Designing an antibody against glutaredoxin

The starting design is an antibody Fv that grips glutaredoxin, a small redox protein, almost entirely through its heavy chain (HC), with little help from the light chain (LC). All structures and binding effects described here come from computational prediction, and none was measured in a laboratory.

Target sequence: MELRIYTKTLSSCPQCDLTCREAAKLEGVDVQVFEGIDLPENAHLLEAFKSRPAPLLSAPIVTVHDDEGNEVDSWAGFIPAKIKALA

Starting design: VH: QVQLVQSGAEVKKPGASVKLSCKASGFSFSVLLLSWVRQAPGQGLEWMGEIIRIFGTTNYAQKFQGRVTITADTSTSTAYMELSSLRSEDTAVYYCARILFFVKTKNGFKGVQGFYSWGQGTLVTVSS VL: DIQMTQSPSSLSASVGDKVTITCHASQGISNYLAWYQQKPGKAPKPLIYAASNLHSGVPSRFSGGGSGADYTLTISSLQPEDFATYYCQQSYSYPFTFGQGTKVEIK

The two are predicted to dock like this:
Amino acid sequence: MELRIYTKTLSSCPQCDLTCREAAKLEGVDVQVFEGIDLPENAHLLEAFKSRPAPLLSAPIVTVHDDEGNEVDSWAGFIPAKIKALA
Amino acid sequence: QVQLVQSGAEVKKPGASVKLSCKASGFSFSVLLLSWVRQAPGQGLEWMGEIIRIFGTTNYAQKFQGRVTITADTSTSTAYMELSSLRSEDTAVYYCARILFFVKTKNGFKGVQGFYSWGQGTLVTVSS
Amino acid sequence: DIQMTQSPSSLSASVGDKVTITCHASQGISNYLAWYQQKPGKAPKPLIYAASNLHSGVPSRFSGGGSGADYTLTISSLQPEDFATYYCQQSYSYPFTFGQGTKVEIK
């Protein structure tokens, strides 16, 4: 199980901080942090998230992957219940 | 533009301490992995340690344990590296450098991306 | 500590030459490997991350390869601005060690 957190870096992101801090409490779950989804060189990645059938439109963007690497959940913003459920 | 701007050159005597600064411009310290790397004259690059602000952790190379302290001040977007008990072999250019893409595992942190951006470097000269 | 050994330590080449630099890690590092270019008096510039991914703005003549413990940096057609020192670095486990460097000089 792997949690991937995409944060912005060009402006303050309190929800990014809260998400990373809650994720830091997890045991047995790898927490991948990708800082800078708002950087120009990552515009293609950000557009892919926005273009999903269920669009992900705000930071942080979070995806969850099983041990086979398949995405099994995703959301935008700080949702502590979803993070805690991975424990 | 996103920049890491370092403090100016220092001249120190053996046994002294030095505290260098690294100020972020154009980005937030919210989720920060920032390392210090040094390069002695005519030599290669040597990783000293890092701070991962959001996880509240610091990690130092064993060689510098007990002599190095890395801190960050989010209110000023500035990281610091203090090196104590200076010796002549500590003469080097000291760089701060930032990783944007990393993973926390049960076995520690791994940098998925190498150092994305580097400060301009600060020369520290240790001589009697 | 994971030891990083580059080969060669230096080389002389002409504009247009293909240059290959190798980096050997003392254990497997699962592609947690970066390459940097450094010119005298300047900070290192990132080239490659995760063994084979080019950083934004890096010319396509640069490529990275390898896996496990053995990695390569290739410059397909050397340009005048490519004369520099190149470093590999592992970011698999602490301390994040660098290779000793490879100086690429004009022949």
């Amino acid at each position: 199980m792997e949690l991937r957190i995409y944060t912005k870096t060009l402006s303050s992101c309190p929800q990014c901080d809260l998400t990373c801090r809650e994720a830091a409490k997890l045991e047995g779950v790898d927490v991948q942090v990708f800082e800078g989804i708002d950087l120009p060189e990552n515009a293609h990645l950000l557009e892919a998230f926005k273009s999903r059938p269920a669009p992900l439109l705000s930071a942080p963007i979070v995806t969850v992957h099983d041990d086979e690497g398949n995405e099994v959940d995703s959301w935008a913003g700080f949702i502590p219940a979803k993070i805690k459920a991975l424990a | 533009q996103v920049q890491l701007v370092q403090s100016g050159a220092e001249v120190k005597k053996p046994g002294a301490s030095v505290k260098l600064s690294c100020k972020a411009s154009g980005f937030s310290f919210s989720v920060l992995l920032l390392s210090w790397v040094r390069q002695a004259p005519g030599q290669g690059l040597e990783w000293m340690g890092e701070i991962i602000r959001i996880f509240g952790t610091t990690n130092y190379a064993q060689k510098f344990q007990g002599r190095v302290t890395i801190t960050a001040d989010t209110s000023t977007s500035t990281a610091y590296m203090e090196l104590s008990s200076l010796r002549s072999e500590d003469t080097a250019v000291y760089y701060c450098a930032r990783i944007l893409f990393f993973v926390k595992t049960k076995n520690g942190f791994k940098g998925v991306q190498g150092f994305y951006s580097w400060g301009q470097g600060t020369l520290v000269t240790v001589s009697s | 500590d994971i030891q990083m050994t580059q080969s060669p330590s230096s080389l002389s080449a002409s504009v247009g030459d293909k240059v290959t630099i190798t980096c050997h890690a003392s254990q497997g590092i699962s592609n947690y490997l970066a390459w940097y270019q450094q010119k005298p008096g300047k900070a290192p510039k990132p080239l490659i991350y995760a063994a084979s991914n080019l950083h934004s703005g890096v010319p396509s003549r640069f490529s990275g390869g390898g896996s496990g413990a053995d990695y390569t940096l290739t410059i397909s057609s050397l340009q005048p601005e490519d004369f520099a020192t190149y470093y590999c670095q592992q970011s698999y486990s602490y301390p994040f060690t660098f290779g000793q460097g490879t100086k690429v000089e004009i022949k």

Residues are numbered sequentially along each chain, without a standard antibody scheme. In CDR-H3, HC L100, F102 and K104 form backbone hydrogen bonds with target E35, V33 and V31, pairing with a strand of the target. CDR-H2 rests on a target helix carrying D17, C20, R21 and A24, while CDR-H1 lies near the target loop from T9 to S12. Each trial is built on the best design so far, called the current lead.

The first trial makes two HC mutations, R to T at position 53 and L to T at position 100. R53 forms a salt bridge with target D17, though close to the like-charged R21, and L100 packs against target E35. Is this variant going to bind worse? Yes, it is predicted to bind far worse. No reliable pose emerges. Losing the salt bridge or the leucine's packing could be responsible, but the two cannot be separated.

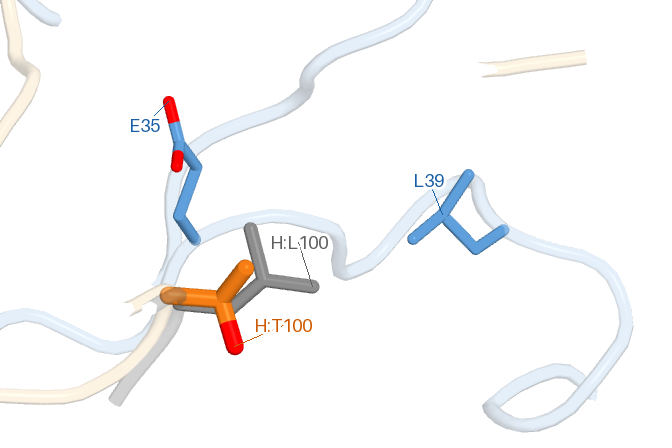
HC L to T at position 100 is shown near target E35 and L39, with the old side chain gray, the new one orange and target residues blue. These views use one predicted model apiece and draw its polar contacts as dashes; some don't hold up in repeat predictions, and the text doesn't count them.

Next comes S to Y at HC position 28, where the serine only grazes target T9, S11 and S12. How does this variant compare with the current lead? It is predicted to bind more tightly and becomes the lead. Y28 makes a backbone hydrogen bond with T9 and packs against L10, S11 and S12, probably supplying a surface that serine lacks.

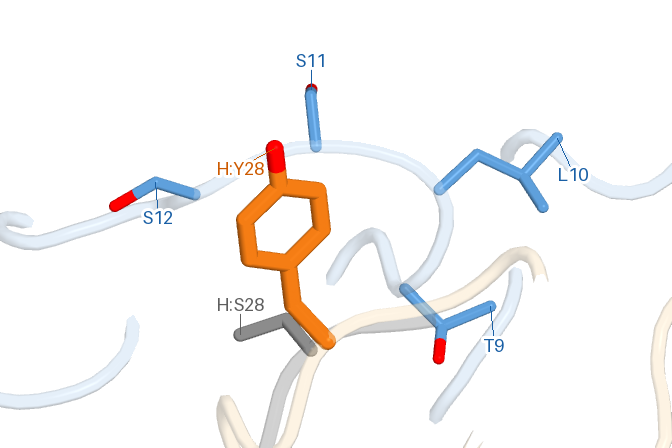
HC S to Y at position 28 is shown with target T9, L10, S11 and S12.

Another trial pairs F to L at HC position 27 with F to I at HC position 55. F27 brushes target T9 and L10, and F55 lies against target C20 and A24. Do these mutations leave binding unchanged? No, predicted binding drops sharply, and the complex cannot be modelled with confidence. One ring may shape CDR-H1 and the other cover the helix, but neither loss is tested alone.

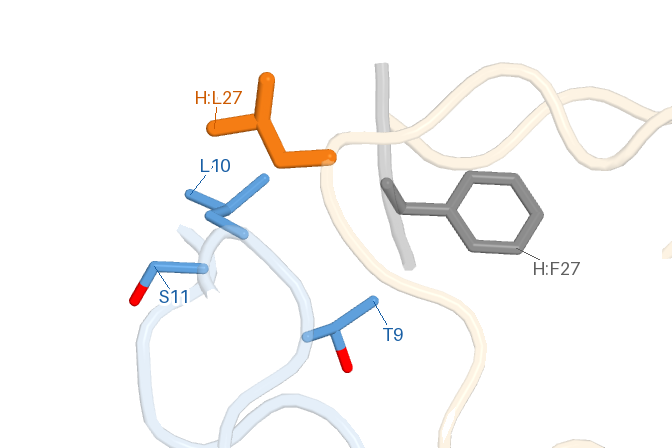
HC F to L at position 27 is shown with target T9, L10 and S11.

HC Y116 hydrogen bonds to target E41. Could Y to F at position 116 weaken the interaction? Yes, the model indicates that it does. Without the hydroxyl, the ring hardly reaches E41, and new packing of HC V31 on target C20 does not compensate. The hydrogen bond appears to matter.

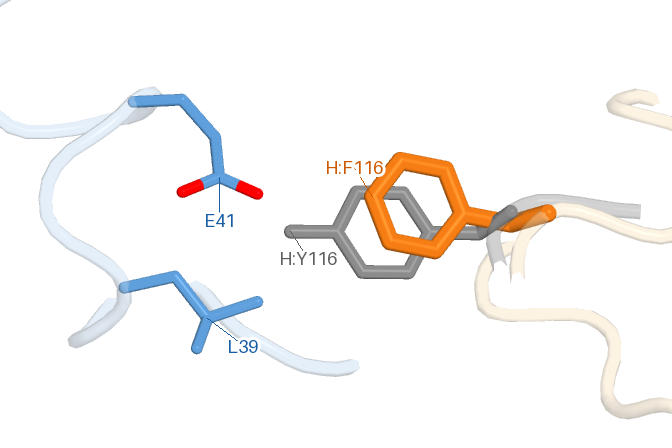
HC Y to F at position 116 is shown with target L39 and E41.

HC I54 nestles against target D17, C20 and R21. How does I to R at position 54 affect the favourability of binding? In the prediction, it falls steeply. Yet R54 forms salt bridges with D17 and E35, hydrogen bonds to the K8 backbone and packs on T7 and C20, while HC V31 loses its backbone bond to E35. These contacts do not readily explain the result. Burying another positive charge near HC R53 and target R21 may cost more than it returns.

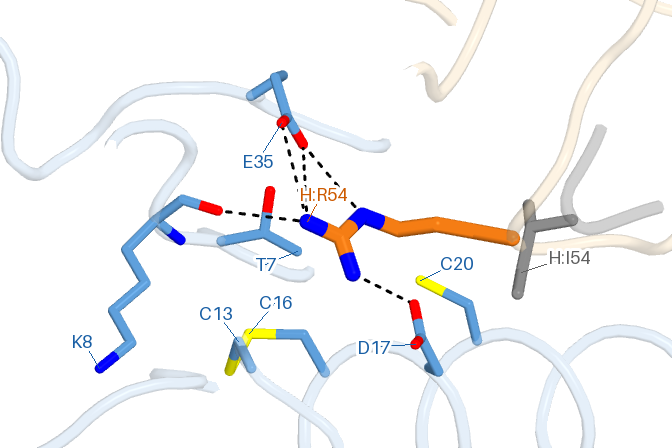
HC I to R at position 54 is shown with target residues including T7, K8, D17, C20 and E35.

HC R98 hydrogen bonds to target T9 and forms a salt bridge with target E35. Will R to Y at position 98 bind worse? Yes, weaker binding is predicted. The tyrosine finds no stable contact with the target, presumably because a rigid, neutral ring cannot replace a flexible, charged side chain.

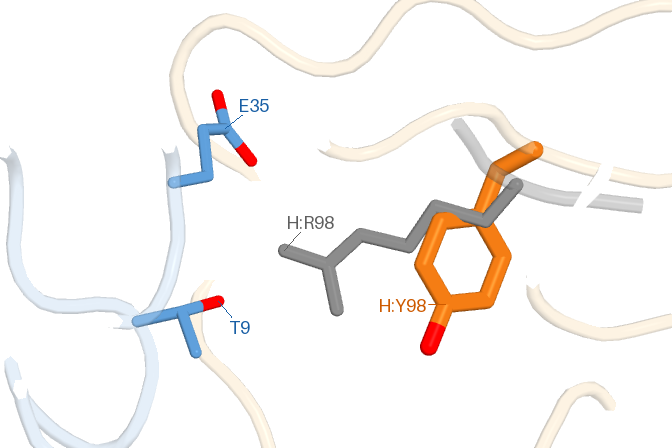
HC R to Y at position 98 is shown with target T9 and E35.

HC F102 meets target V33 through both its backbone and its ring. How does F to W at position 102 compare with the current lead? Modelled binding is about the same, so the lead stays. W102 keeps both interactions and adds a hydrogen bond to target E35, but HC V31 loses its own bond to E35 and nearby packing shifts. The gains and losses may cancel.

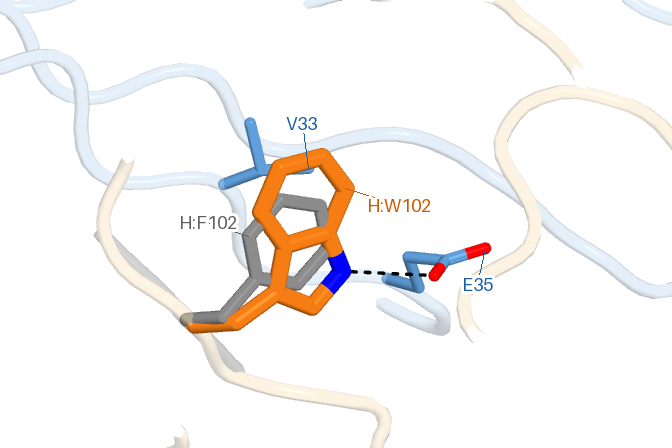
HC F to W at position 102 is shown with target V33 and E35.

Does F to L at HC position 102, replacing that same ring on target V33, leave binding unchanged? No, computed binding is much weaker. The backbone bond survives, but the packing on V33 disappears, as does the bond from HC V31 to target E35. Tryptophan also loses the latter without harm, so the missing packing is the likelier cause.

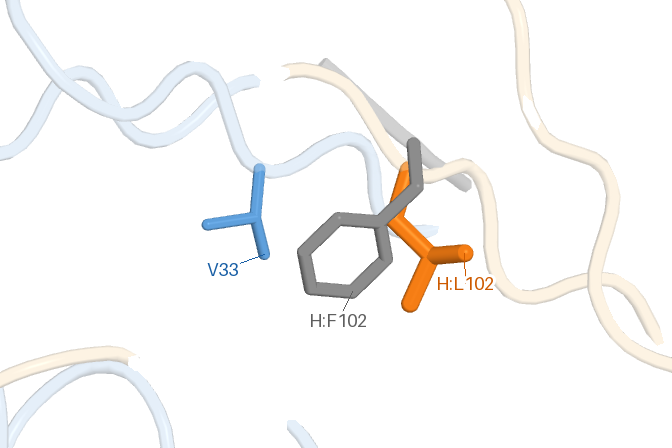
HC F to L at position 102 is shown with target V33.

HC Y28 lies along target L10, S11 and S12. Could Y to N at position 28 weaken the interaction? Yes, it is expected to weaken it greatly. N28 retains the backbone bond with target T9 but no longer packs on the loop, and HC V31 loses its bond to target E35. A small polar side chain seems a poor cover for this surface.

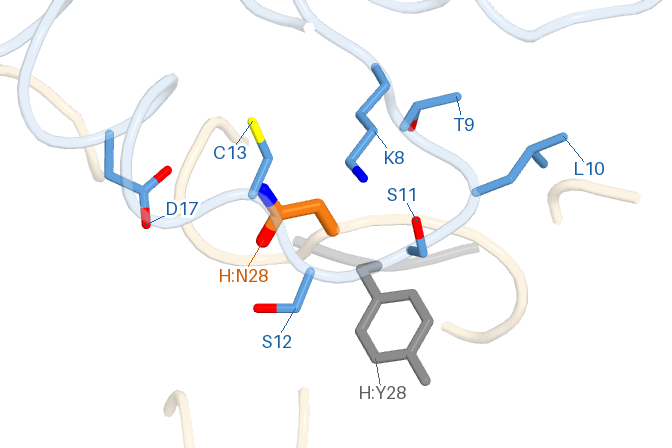
HC Y to N at position 28 is shown with target residues including T9, L10, S11 and S12.

The next trial combines Y to D at HC position 28, on that same loop, with L to F at HC position 32, which only skims target E35. What happens to the favourability of binding? It is predicted to plunge, leaving no dependable pose. Aspartate may share asparagine's shortcoming, though the bulkier residue at position 32 could also be responsible.

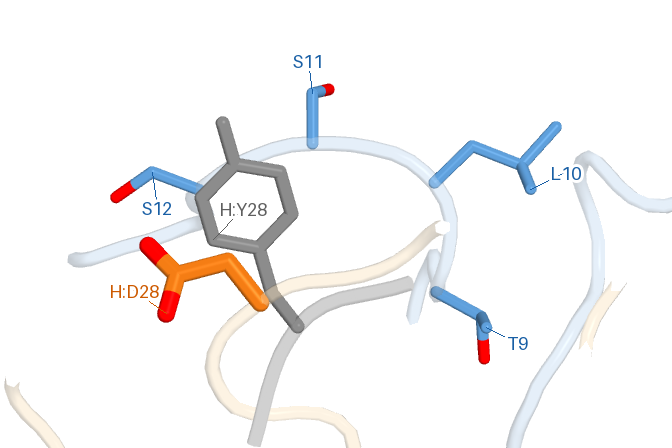
HC Y to D at position 28 is shown with target T9, L10, S11 and S12.

Is R to H at HC position 98, replacing the arginine that links target T9 and E35, going to bind worse? Yes, according to the model. H98 hydrogen bonds to E35, but the salt bridge and T9 contact are gone. Taken with tyrosine, this suggests that the position needs arginine's reach and charge.

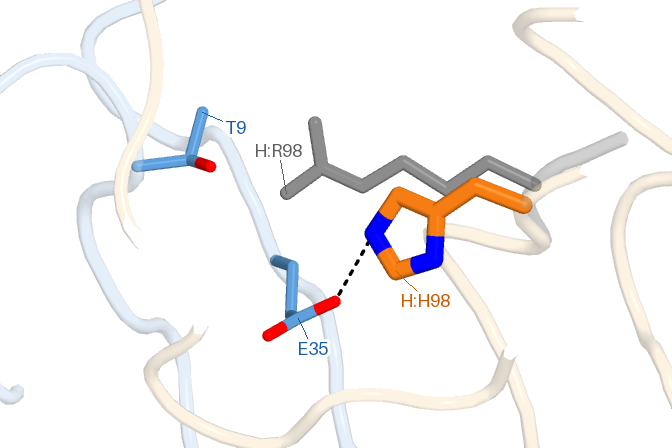
HC R to H at position 98 is shown with target T9 and E35.

Now F to I at HC position 101 comes with Y to N at LC position 92. In the current lead, F101 packs on target F34, and Y92 has no lasting target contact. How does the pair compare? It is predicted to bind more tightly, and both mutations carry forward. I101 packs on target Q32 as well as F34, while N92 stays uninvolved and HC V31 loses its bond to target E35. Isoleucine may suit the strand pairing, but neither mutation can take the credit alone.

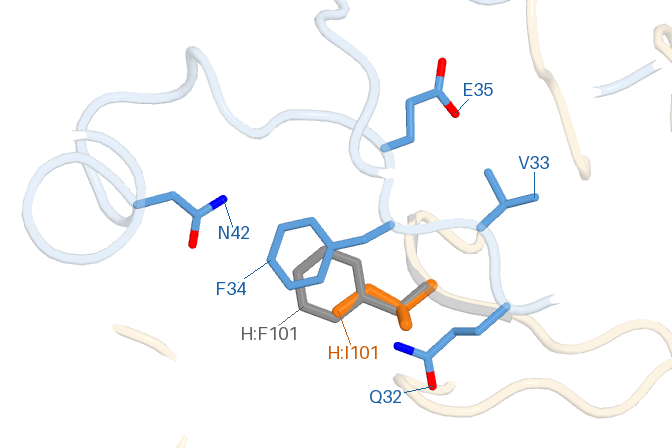
HC F to I at position 101 is shown with target residues including Q32, V33 and F34.

Does Y to V at HC position 28, where the ring covers target L10 through S12, leave binding unchanged? No, predicted binding improves, making this the current lead. V28 keeps the backbone bond with target T9 and packs only on S11. The backbones of HC V31 and L32 gain bonds to target E35, although HC S30 loses one to target D17. Since tyrosine outperforms serine and asparagine, and valine does better still, nonpolar surface probably matters more than size, with valine perhaps letting CDR-H1 settle better.

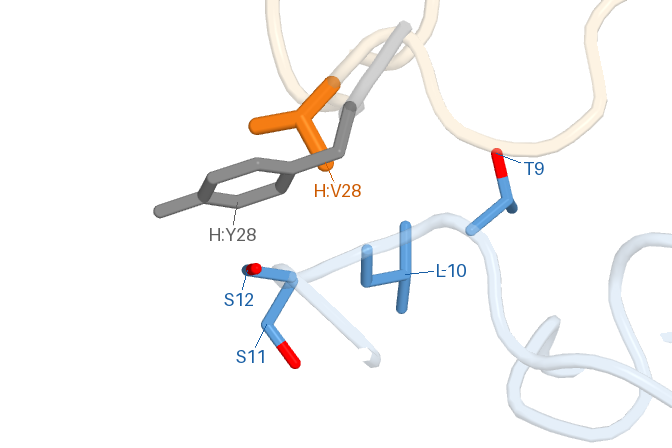
HC Y to V at position 28 is shown with target T9, L10, S11 and S12.

HC I101 rests on target Q32 and F34. Could I to K at position 101 weaken the interaction? Yes, the predicted loss is large. Lysine hydrogen bonds to Q32 and still packs on F34, but contacts shift elsewhere, with HC V31, F55 and T105 leaving target V33, C20 and D30, respectively. A charge may be unwelcome where phenylalanine and isoleucine both fit.

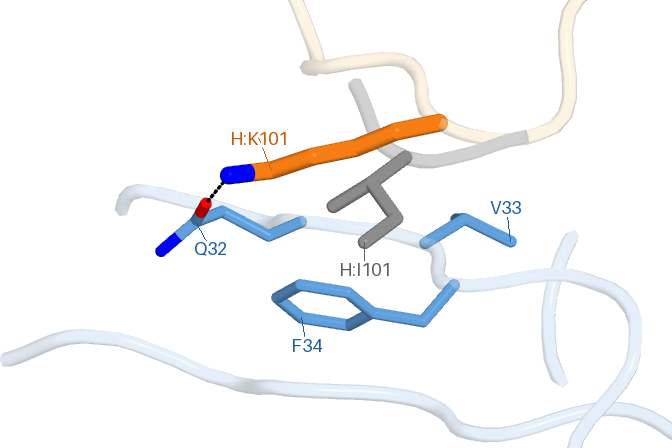
HC I to K at position 101 is shown with target Q32, V33 and F34.

How does F to V at HC position 102, again replacing the ring on target V33, affect the favourability of binding? The computed favourability drops heavily. As with leucine, the backbone bond remains and the packing goes. HC F55 shifts from target C20 to V33, apparently a poor substitute for an aromatic ring at position 102.

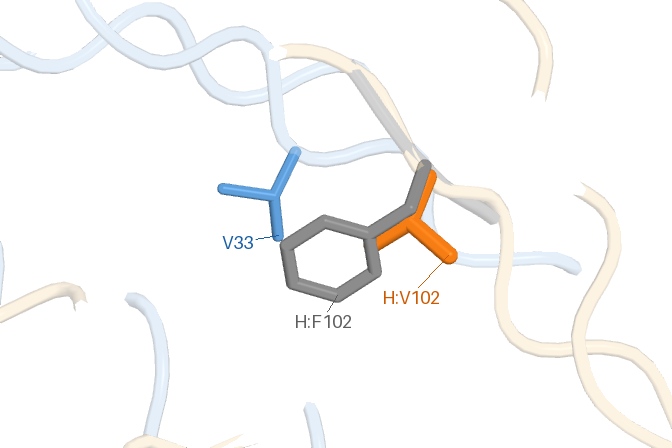
HC F to V at position 102 is shown with target V33.

The best design overall carries S to V at HC position 28, F to I at HC position 101 and Y to N at LC position 92. It is predicted to bind far better than the start, with a confidently modelled interface.

Final design: VH: QVQLVQSGAEVKKPGASVKLSCKASGFVFSVLLLSWVRQAPGQGLEWMGEIIRIFGTTNYAQKFQGRVTITADTSTSTAYMELSSLRSEDTAVYYCARILIFVKTKNGFKGVQGFYSWGQGTLVTVSS VL: DIQMTQSPSSLSASVGDKVTITCHASQGISNYLAWYQQKPGKAPKPLIYAASNLHSGVPSRFSGGGSGADYTLTISSLQPEDFATYYCQQSNSYPFTFGQGTKVEIK

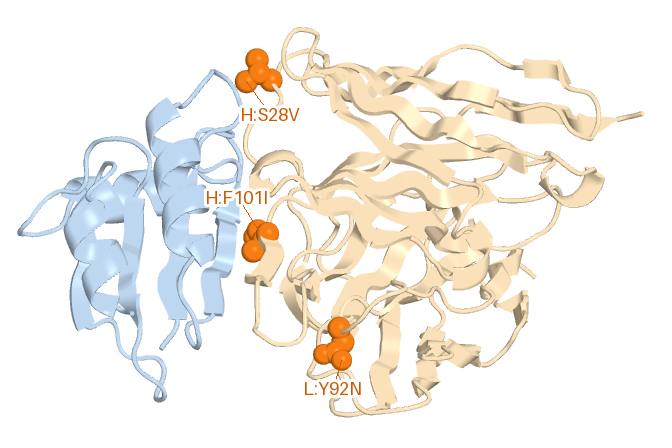
The final complex is shown with the target pale blue, the binder pale orange and side chains that differ from the start as orange spheres.

Against this target, the predictions favor a CDR-H3 that pairs with the strand from V31 to E35, with an aromatic side chain at HC 102 and a hydrophobic one at HC 101. They favor arginine at HC 98 for target T9 and E35, tyrosine at HC 116 for target E41, compact nonpolar valine at HC 28 and isoleucine at HC 54 against the helix. HC F27, L32, R53, F55 and L100 seem worth keeping, though they are changed only in paired mutations. The predictions argue against small polar residues at HC 28, leucine or valine at HC 102, and positive charges at HC 54 or 101, even when these add hydrogen bonds or salt bridges.